A binder for this site on the NinG protein of Chryseobacterium has to reconcile two kinds of chemistry. Hydrophobic side chains, presented by both strands and helices, lie among acidic and basic groups that are costly to bury without a partner.

Target sequence: MITAELRSKYKGRSIESLIDTLQKLVNAKVRKRDSKDGYFICISCDEMKPVQQMNAGHYFAKEFYKSVRFDLDNMHGQCVRCNKYLSANLIPYRSNLLLKIGEHRLRQLEQKAALKNFKFSRDFLIEQIEKYKHEKY

Starting design, an 82-residue minibinder: MTKQEIIRAFLALSPEEQIEIVAALARAEKAGLGPEQVEMPKLSPEEKKTLYGKWVLMRDRFEGKTDEEKAEVAAEALRVLV

A model of the two together, with the target as the first chain:
């Protein structure tokens, strides 16, 4: 639960502006988590690639699965080829996601993604933004 | 040597060494080999590339686990990679 002080800090920010800010923070977290020494392993093709080719690729598409849009188990380093040119390359994505997070976390992610009518509240977005800013600072 | 000690020794190896052991175990299981027949396979550069990425992706699952939980992760890895 966020305080009135925190709500006031973000007064005047649109929902869309808060979503954009949160997405940028979560993308940065994914890029840091999934890279080492300037390289990452693509979640879809499992090849080592330079970070210049990395997207924070969603398994459940962010446009359709709002309940998991900012879930770190739903976002992994994915090369540009797989993400943009192979339409996210989701069959091998799932196989490697099972390896990376395990069956239990994958089942929980799938159940969370199935939630209907999920909407981003301002309090939810502000809470998440503060969470990721705090871990960075 | 206890199961716990084996798991800890395995996890202390480099990712390349871990892949070689997993490949040897998978081959021995598929061919029905006994312990004295198990050989460390020489992996081609292509085989190493294929397996290295998958193994690195799953190694994060060992972080913060008890030794029993790590054994469960390892067993799942053998099922998925074999």
């Amino acid at each position: 639960m966020i305080t009135a002080e925190l709500r006031s800090k973000y007064k005047g920010r649109s929902i869309e502006s808060l979503i954009d800010t949160l997405q940028k923070l979560v993308n940065a977290k994914v890029r840091k988590r999934d890279s080492k020494d300037g390289y990452f392993i693509c979640i879809s093709c499992d090849e080592m690639k330079p970070v210049q080719q990395m997207n924070a690729g969603h398994y459940f598409a962010k446009e359709f699965y709002k309940s998991v849009r900012f879930d770190l188990d739903n976002m992994h380093g994915q090369c540009v080829r797989c993400n943009k040119y192979l339409s996210a390359n989701l069959i091998p994505y799932r196989s490697n996601l099972l390896l990376k997070i395990g069956e239990h976390r994958l089942r929980q992610l799938e159940q969370k993604a199935a939630l209907k009518n999920f909407k981003f509240s301002r309090d939810f977005l502000i809470e998440q933004i503060e969470k990721y800013k705090h871990e960075k600072y | 040597m206890t199961k716990q000690e084996i798991i800890r020794a395995f996890l202390a190896l480099s990712p390349e060494e871990q892949i070689e052991i997993v490949a040897a175990l998978a081959r021995a299981e598929k061919a029905g080999l006994g312990p004295e027949q198990v050989e460390m396979p020489k992996l081609s550069p292509e085989e190493k590339k294929t397996l290295y990425g998958k193994w690195v992706l799953m190694r994060d699952r060992f972080e913060g686990k008890t030794d029993e939980e790590k054994a469960e992760v390892a067993a799942e890895a053998l099922r998925v990679l074999v």

All structures and binding outcomes described here were computed predictions, and none was measured. Each variant was made from the parent, meaning the best design up to that point. Swaps were always in the binder, and target residues are labelled as such.

## Variant 1: R61P, E76I, L81S

In helix 3, R61 hydrogen-bonded to the backbone of target L99 and lay against target K100, I101 and G102. In helix 4, E76 bonded to the backbone of target E103, despite their like charges, and L81 rested on target L99. The three swaps greatly loosened the predicted grip. No reliable pose emerged. Proline probably disturbed helix 3 as well as removing a hydrogen bond, although its effect was not isolated.

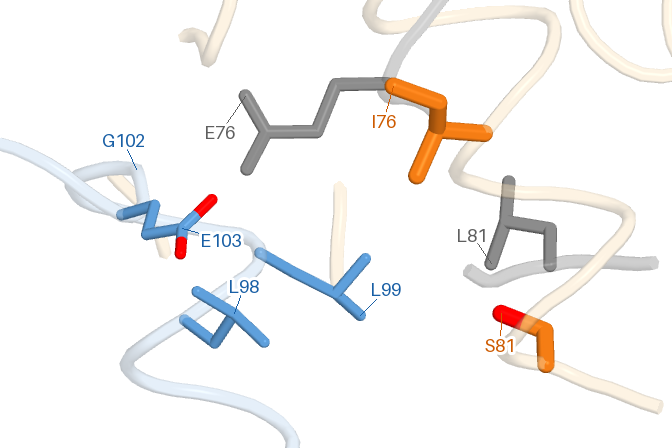
E76I and L81S laid onto the parent's pose near target L98, L99, G102 and E103, with old side chains gray, new ones orange and target residues blue. Throughout, dashed lines are the polar contacts of just the one model drawn; a bond that most other predictions lack is treated as absent in the text.

## Variant 2: G34K, D60E

Neither G34, in a loop, nor D60, in helix 3, touched the target consistently. The variant was predicted to bind more tightly than the parent and replaced it. K34 made no lasting contact, while E60 reached target K100 but also approached the like-charged target D34. E76 left target E103. The longer reach of glutamate may have helped, but neither swap was tested alone.

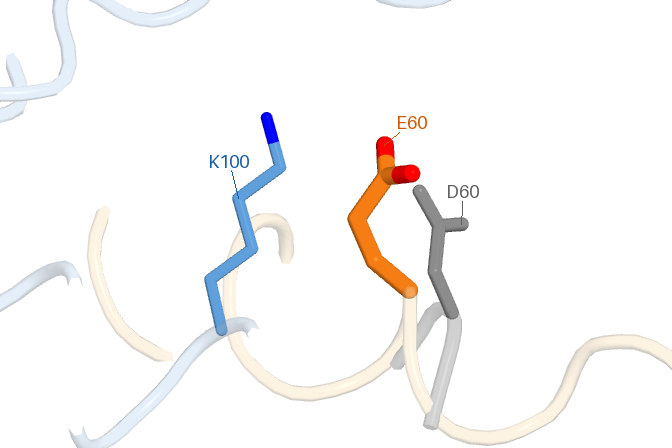
D60E beside target K100.

## Variant 3: K42M

The loop residue K42 had no regular partner on the target. Carrying K42M, the binder was predicted to bind better, and it became the parent. M42 had no such partner either, so the contacts did not explain the gain.

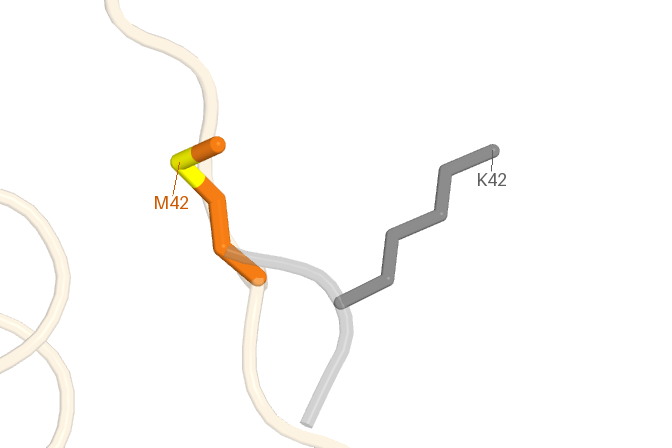
K42M, with no target residue near enough to draw.

## Variant 4: E29Y

E29, in helix 2, made no persistent target contact. E29Y was computed to be strongly unfavorable for binding in this parent and was discarded. Y29 likewise found no partner, while V80 gained contact with target L99 and E60 lost target K100. These distant changes offered no clear reason for so large a loss.

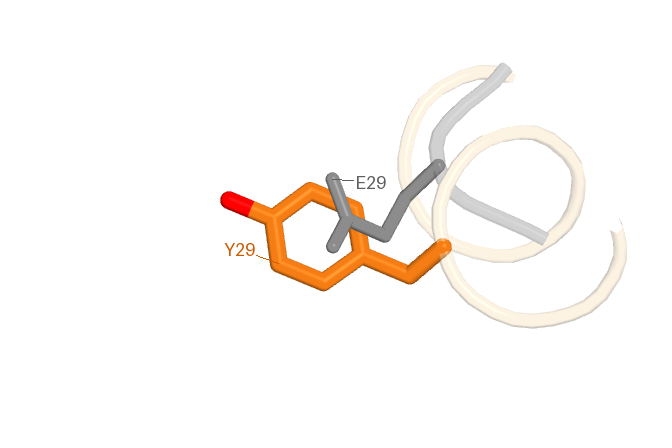
E29Y, with no target residue within drawing range.

## Variant 5: G53A, V73L

G53, in helix 3, only grazed target I41 and D46, and V73, in helix 4, had no stable target contact. Following both swaps, the binder was expected to bind far less tightly, so the parent stood. A53 pressed against target I41 and D46, the pose shifted, and E60 lost target K100. Added bulk at either position could have displaced this particular parent.

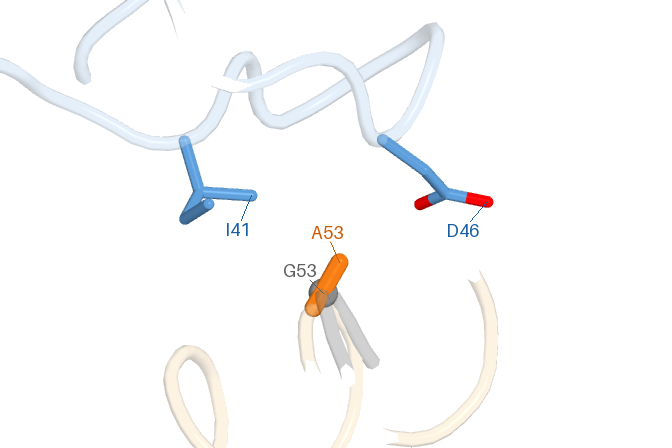
G53A beside target I41 and D46.

## Variant 6: S44T

S44 lay in a loop without lasting target contact. The S44T variant showed essentially unchanged predicted binding and was not kept. T44 also stayed off the target, although Y52 picked up target M48. A conservative swap outside the interface plausibly had little to alter.

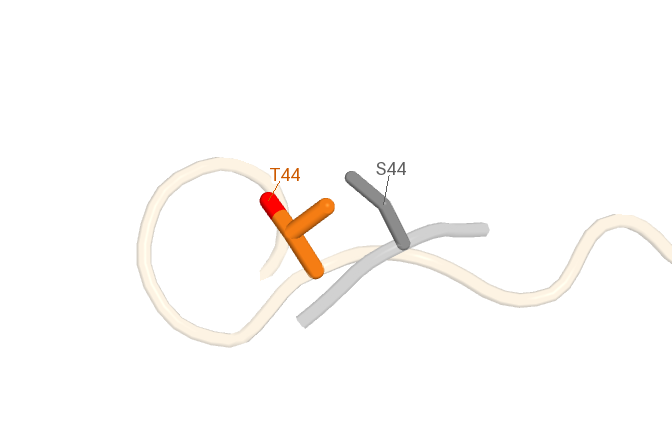
S44T, with no target residue close enough to show.

## Variant 7: K54E, V56M, E60K

All three positions lay in helix 3. K54 formed a salt bridge with target D46, hydrogen-bonded to target N96 and leaned on target L99. V56 touched target I41, and E60 lay against target K100, near target D34. The swaps left the modelled grip much looser, and the parent was retained. The variant could not be placed with confidence. Repulsion between E54 and target D46 was a likely contributor, but the other swaps could not be excluded.

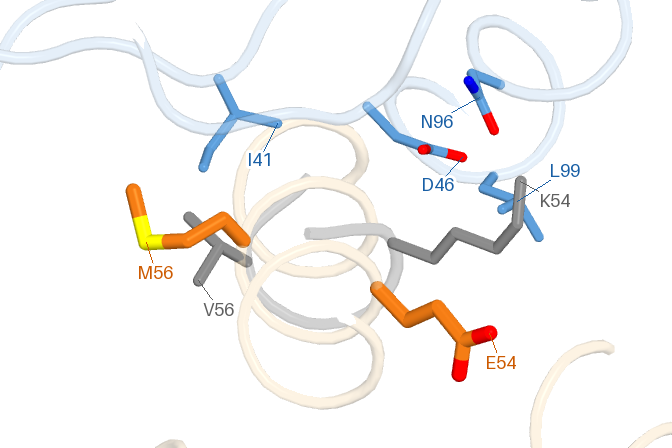
K54E and V56M laid onto the parent's pose near target I41, D46, N96 and L99.

## Variant 8: K30R, K54T

K30, in helix 2, had no steady partner, whereas K54 engaged target D46, N96 and L99. Against the parent, this variant was the tighter predicted binder, and both swaps were carried forward. R30 formed a backbone hydrogen bond with target K36. T54 kept only target L99, but K3, in helix 1, took over the salt bridge to target D46 and the hydrogen bond to target N96. L57 and E60 lost target K100, and E60 moved away from target D34. The handover between lysines probably made K54 dispensable, though neither swap could be credited alone.

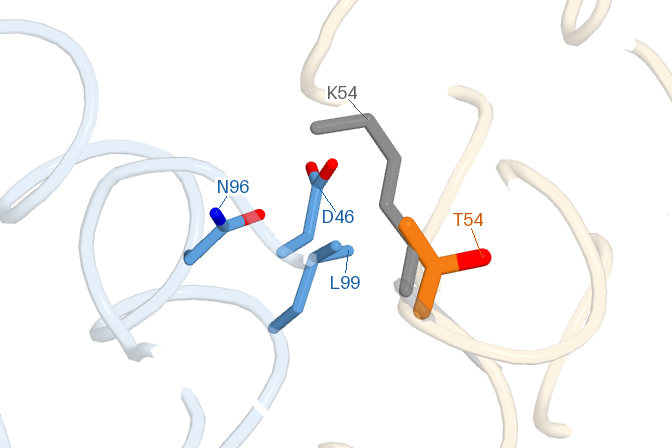
K54T beside target D46, N96 and L99.

## Variant 9: L57F, R59S, E60F

Along helix 3, L57 rested on target I41 and N96, R59 hydrogen-bonded to the backbone of target R33, and E60 now formed a salt bridge with target R105. Carrying these swaps, the binder was predicted to bind worse and was set aside. F57 added target I43 and K100, F60 also met target K100, and Y52 reached target I41, but S59 had no partner. The extra packing apparently did not repay the loss of two polar interactions.

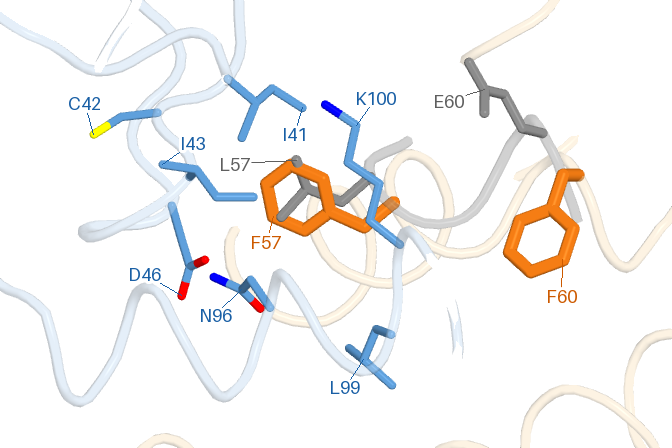
L57F and E60F among target residues including I41, I43, N96 and K100.

## Variant 10: P35I, T54Y, R61L

The loop residue P35 lay against target M48, T54 touched target L99, and R61 hydrogen-bonded to the backbone of target L98 and L99. The combination was highly unfavorable for predicted binding and was dropped. I35 and L61 merely brushed target M48 and L99, respectively, while Y54 contacted target D46 and L99. K3 traded its bond to target N96 for one to the backbone of target C45, and E29 and R30 each lost a polar link to target K36. Leucine's side chain cannot donate hydrogen bonds, making R61L one plausible cause.

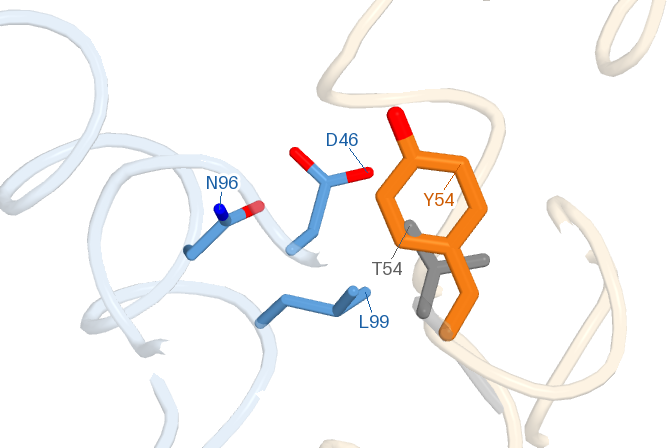
T54Y beside target D46, N96 and L99.

## Variant 11: G53F, A77I, L81F

G53 skimmed target I41 and D46. In helix 4, A77 skimmed target L99, and L81 contacted target S95 and L99. Following these enlargements, the binder was expected to bind much less tightly, and the parent stayed. F53 lay across target I41, E47 and M48, I77 met target L99, and F81 kept leucine's partners. However, the E29 salt bridge and R30 hydrogen bond to target K36 disappeared, as did contact between K34 and target M48. The combined bulk may have propped that edge of the interface open.

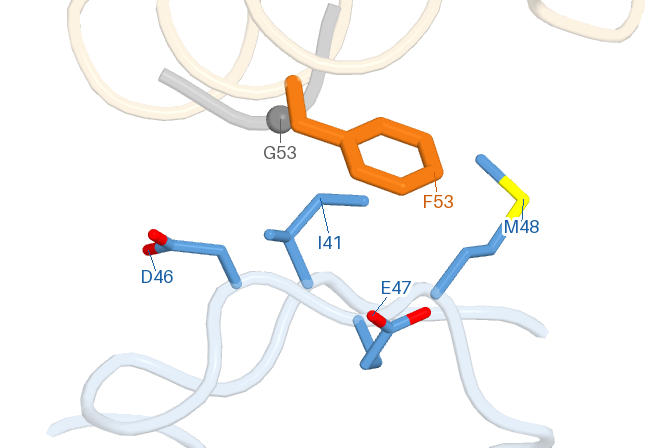
G53F beside target I41, D46, E47 and M48.

## Variant 12: G53S, T54A

G53 lay just within reach of target I41 and D46, and T54 rested on target L99. The variant showed about the same computed binding and was not adopted. S53 settled against target I41 and D46, bonding to the latter's backbone, while A54 scarcely reached target L99. Links from R30, E60 and R61 to target K36, R105 and L98, respectively, were lost. Gains and losses may have cancelled.

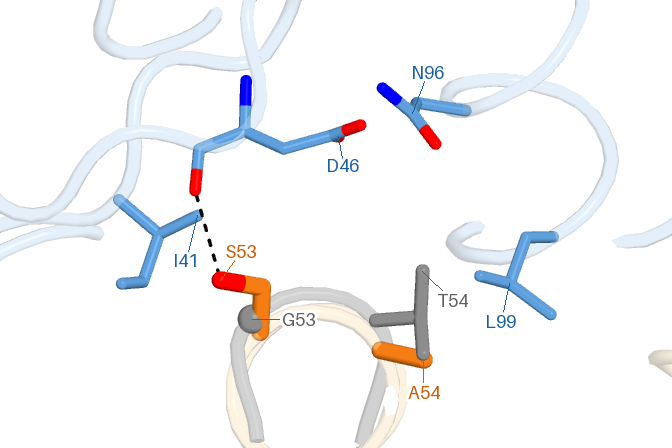
G53S and T54A beside target I41, D46, N96 and L99.

## Variant 13: E29Y, G53A, L81I

E29 held target K36 through a salt bridge and a backbone hydrogen bond, G53 grazed target I41 and D46, and L81 touched target S95 and L99. These swaps tightened the predicted grip, and all were carried forward. Y29 kept the backbone bond and lay against target K36, A53 fitted against target I41 and D46, and I81 covered target L98 and L99. R30, K34 and T54 lost their respective contacts with target K36, M48 and L99.

Both E29Y and G53A had appeared in much poorer variants, so context evidently mattered. Position 29 had engaged target K36 since variant 8, which may have given tyrosine a lysine side chain to lie along, and G53A now came without V73L. The share due to L81I remained unknown.

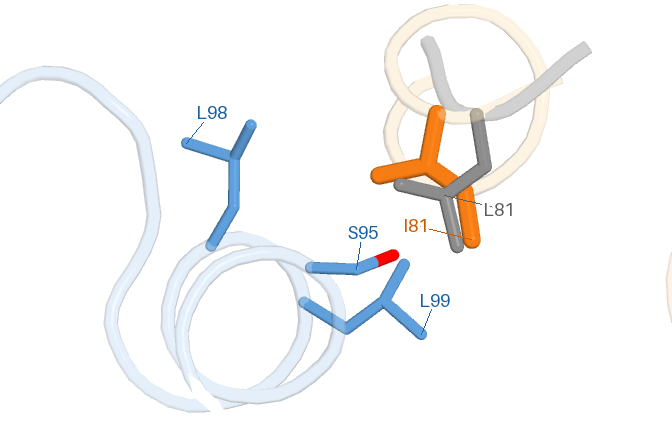
L81I beside target S95, L98 and L99.

## Variant 14: K34Q, L57Y

K34 only brushed target Y39, whereas L57 nestled among target I41, I43 and N96. Compared with the parent, the variant was predicted to bind far more weakly and was rejected. No dependable pose was found. A large ring bearing a hydroxyl probably suited the two target isoleucines poorly, although K34Q may have contributed.

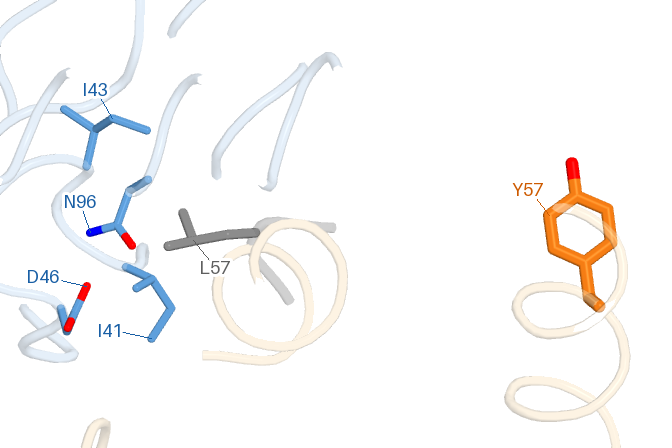
L57Y laid onto the parent's pose near target I41, I43, D46 and N96.

## Variant 15: R61A

R61 hydrogen-bonded to the backbone of target L99 and lay along target K100. Carrying R61A alone, the binder was predicted to bind far worse, and the parent was kept. The variant had no well-defined pose. Arginine probably served as an anchor at the end of the target helix, where exposed carbonyls favor a positively charged donor. This agreed with variants 1 and 10, which also lacked it.

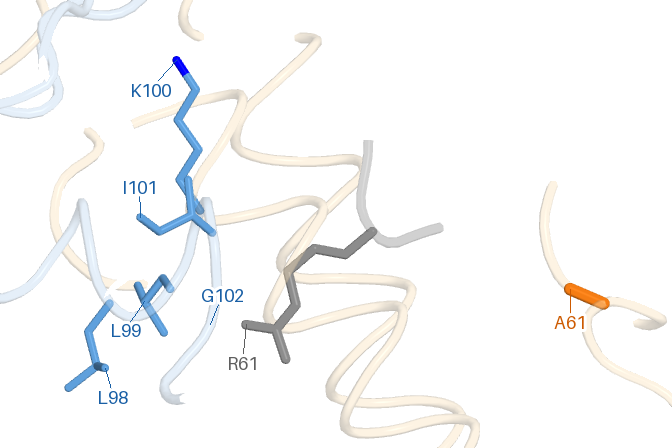
R61A laid onto the parent's pose near target L98, L99, K100, I101 and G102.

## Variant 16: L57Q

L57 contacted target I41, I43 and N96. L57Q was strongly unfavorable for modelled binding and was not retained. No trustworthy pose remained. Because glutamine is close to leucine in size but polar, the loss suggested that this position needed a hydrophobic side chain.

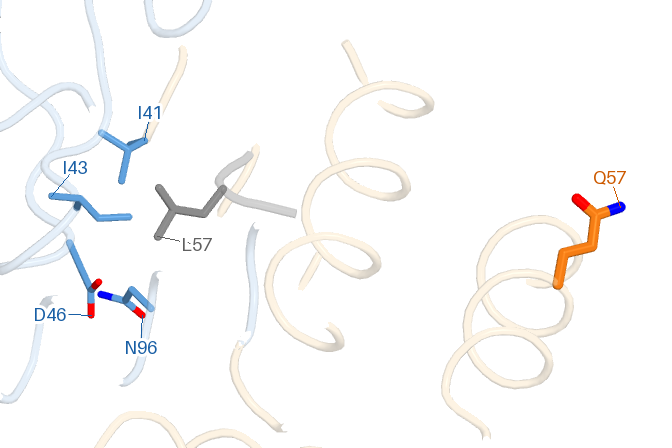
L57Q laid onto the parent's pose near target I41, I43, D46 and N96.

## The resulting design

Variant 13 was the best overall, with a confidently modelled interface and far better predicted binding than the start. It carried E29Y, K30R, G34K, K42M, G53A, K54T, D60E and L81I.

Final sequence: MTKQEIIRAFLALSPEEQIEIVAALARAYRAGLKPEQVEMPMLSPEEKKTLYATWVLMRERFEGKTDEEKAEVAAEALRVIV

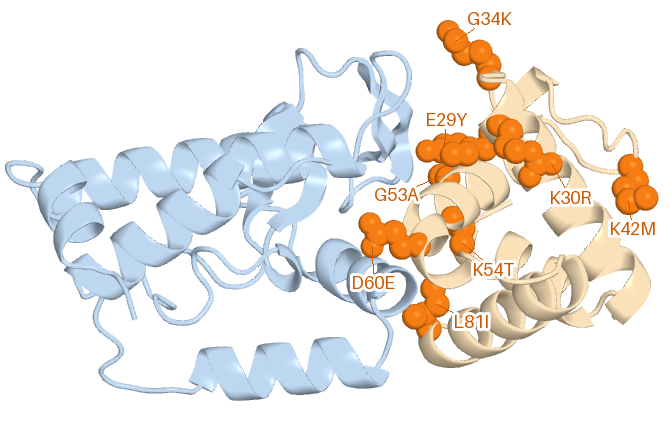
The final complex, with the target pale blue, the binder pale orange and side chains that differ from the start as orange spheres.

The predictions favored an interface centered on binder helix 3, with the clearest evidence for leucine at 57, against target I41 and I43, and arginine at 61, bonded to the backbone of target L99. Nonpolar side chains surrounded these anchors: A53 and V56 on target I41, P35 on target M48, and M58, L78, V80 and I81 over the target L98 and L99 patch. Each successive parent supplied a lysine to target D46 and N96, first from position 54 and later from position 3. At the rim, Y29 met target K36, K49 paired with target E47 and R59 bonded to the backbone of target R33, although the value of these contacts was not isolated.

The predictions disfavored removing R61 or making position 57 polar. On the less direct evidence of combined swaps, they also disfavored an acid facing target D46 and aromatic bulk at 53, 54 or 57, where compact side chains fared better.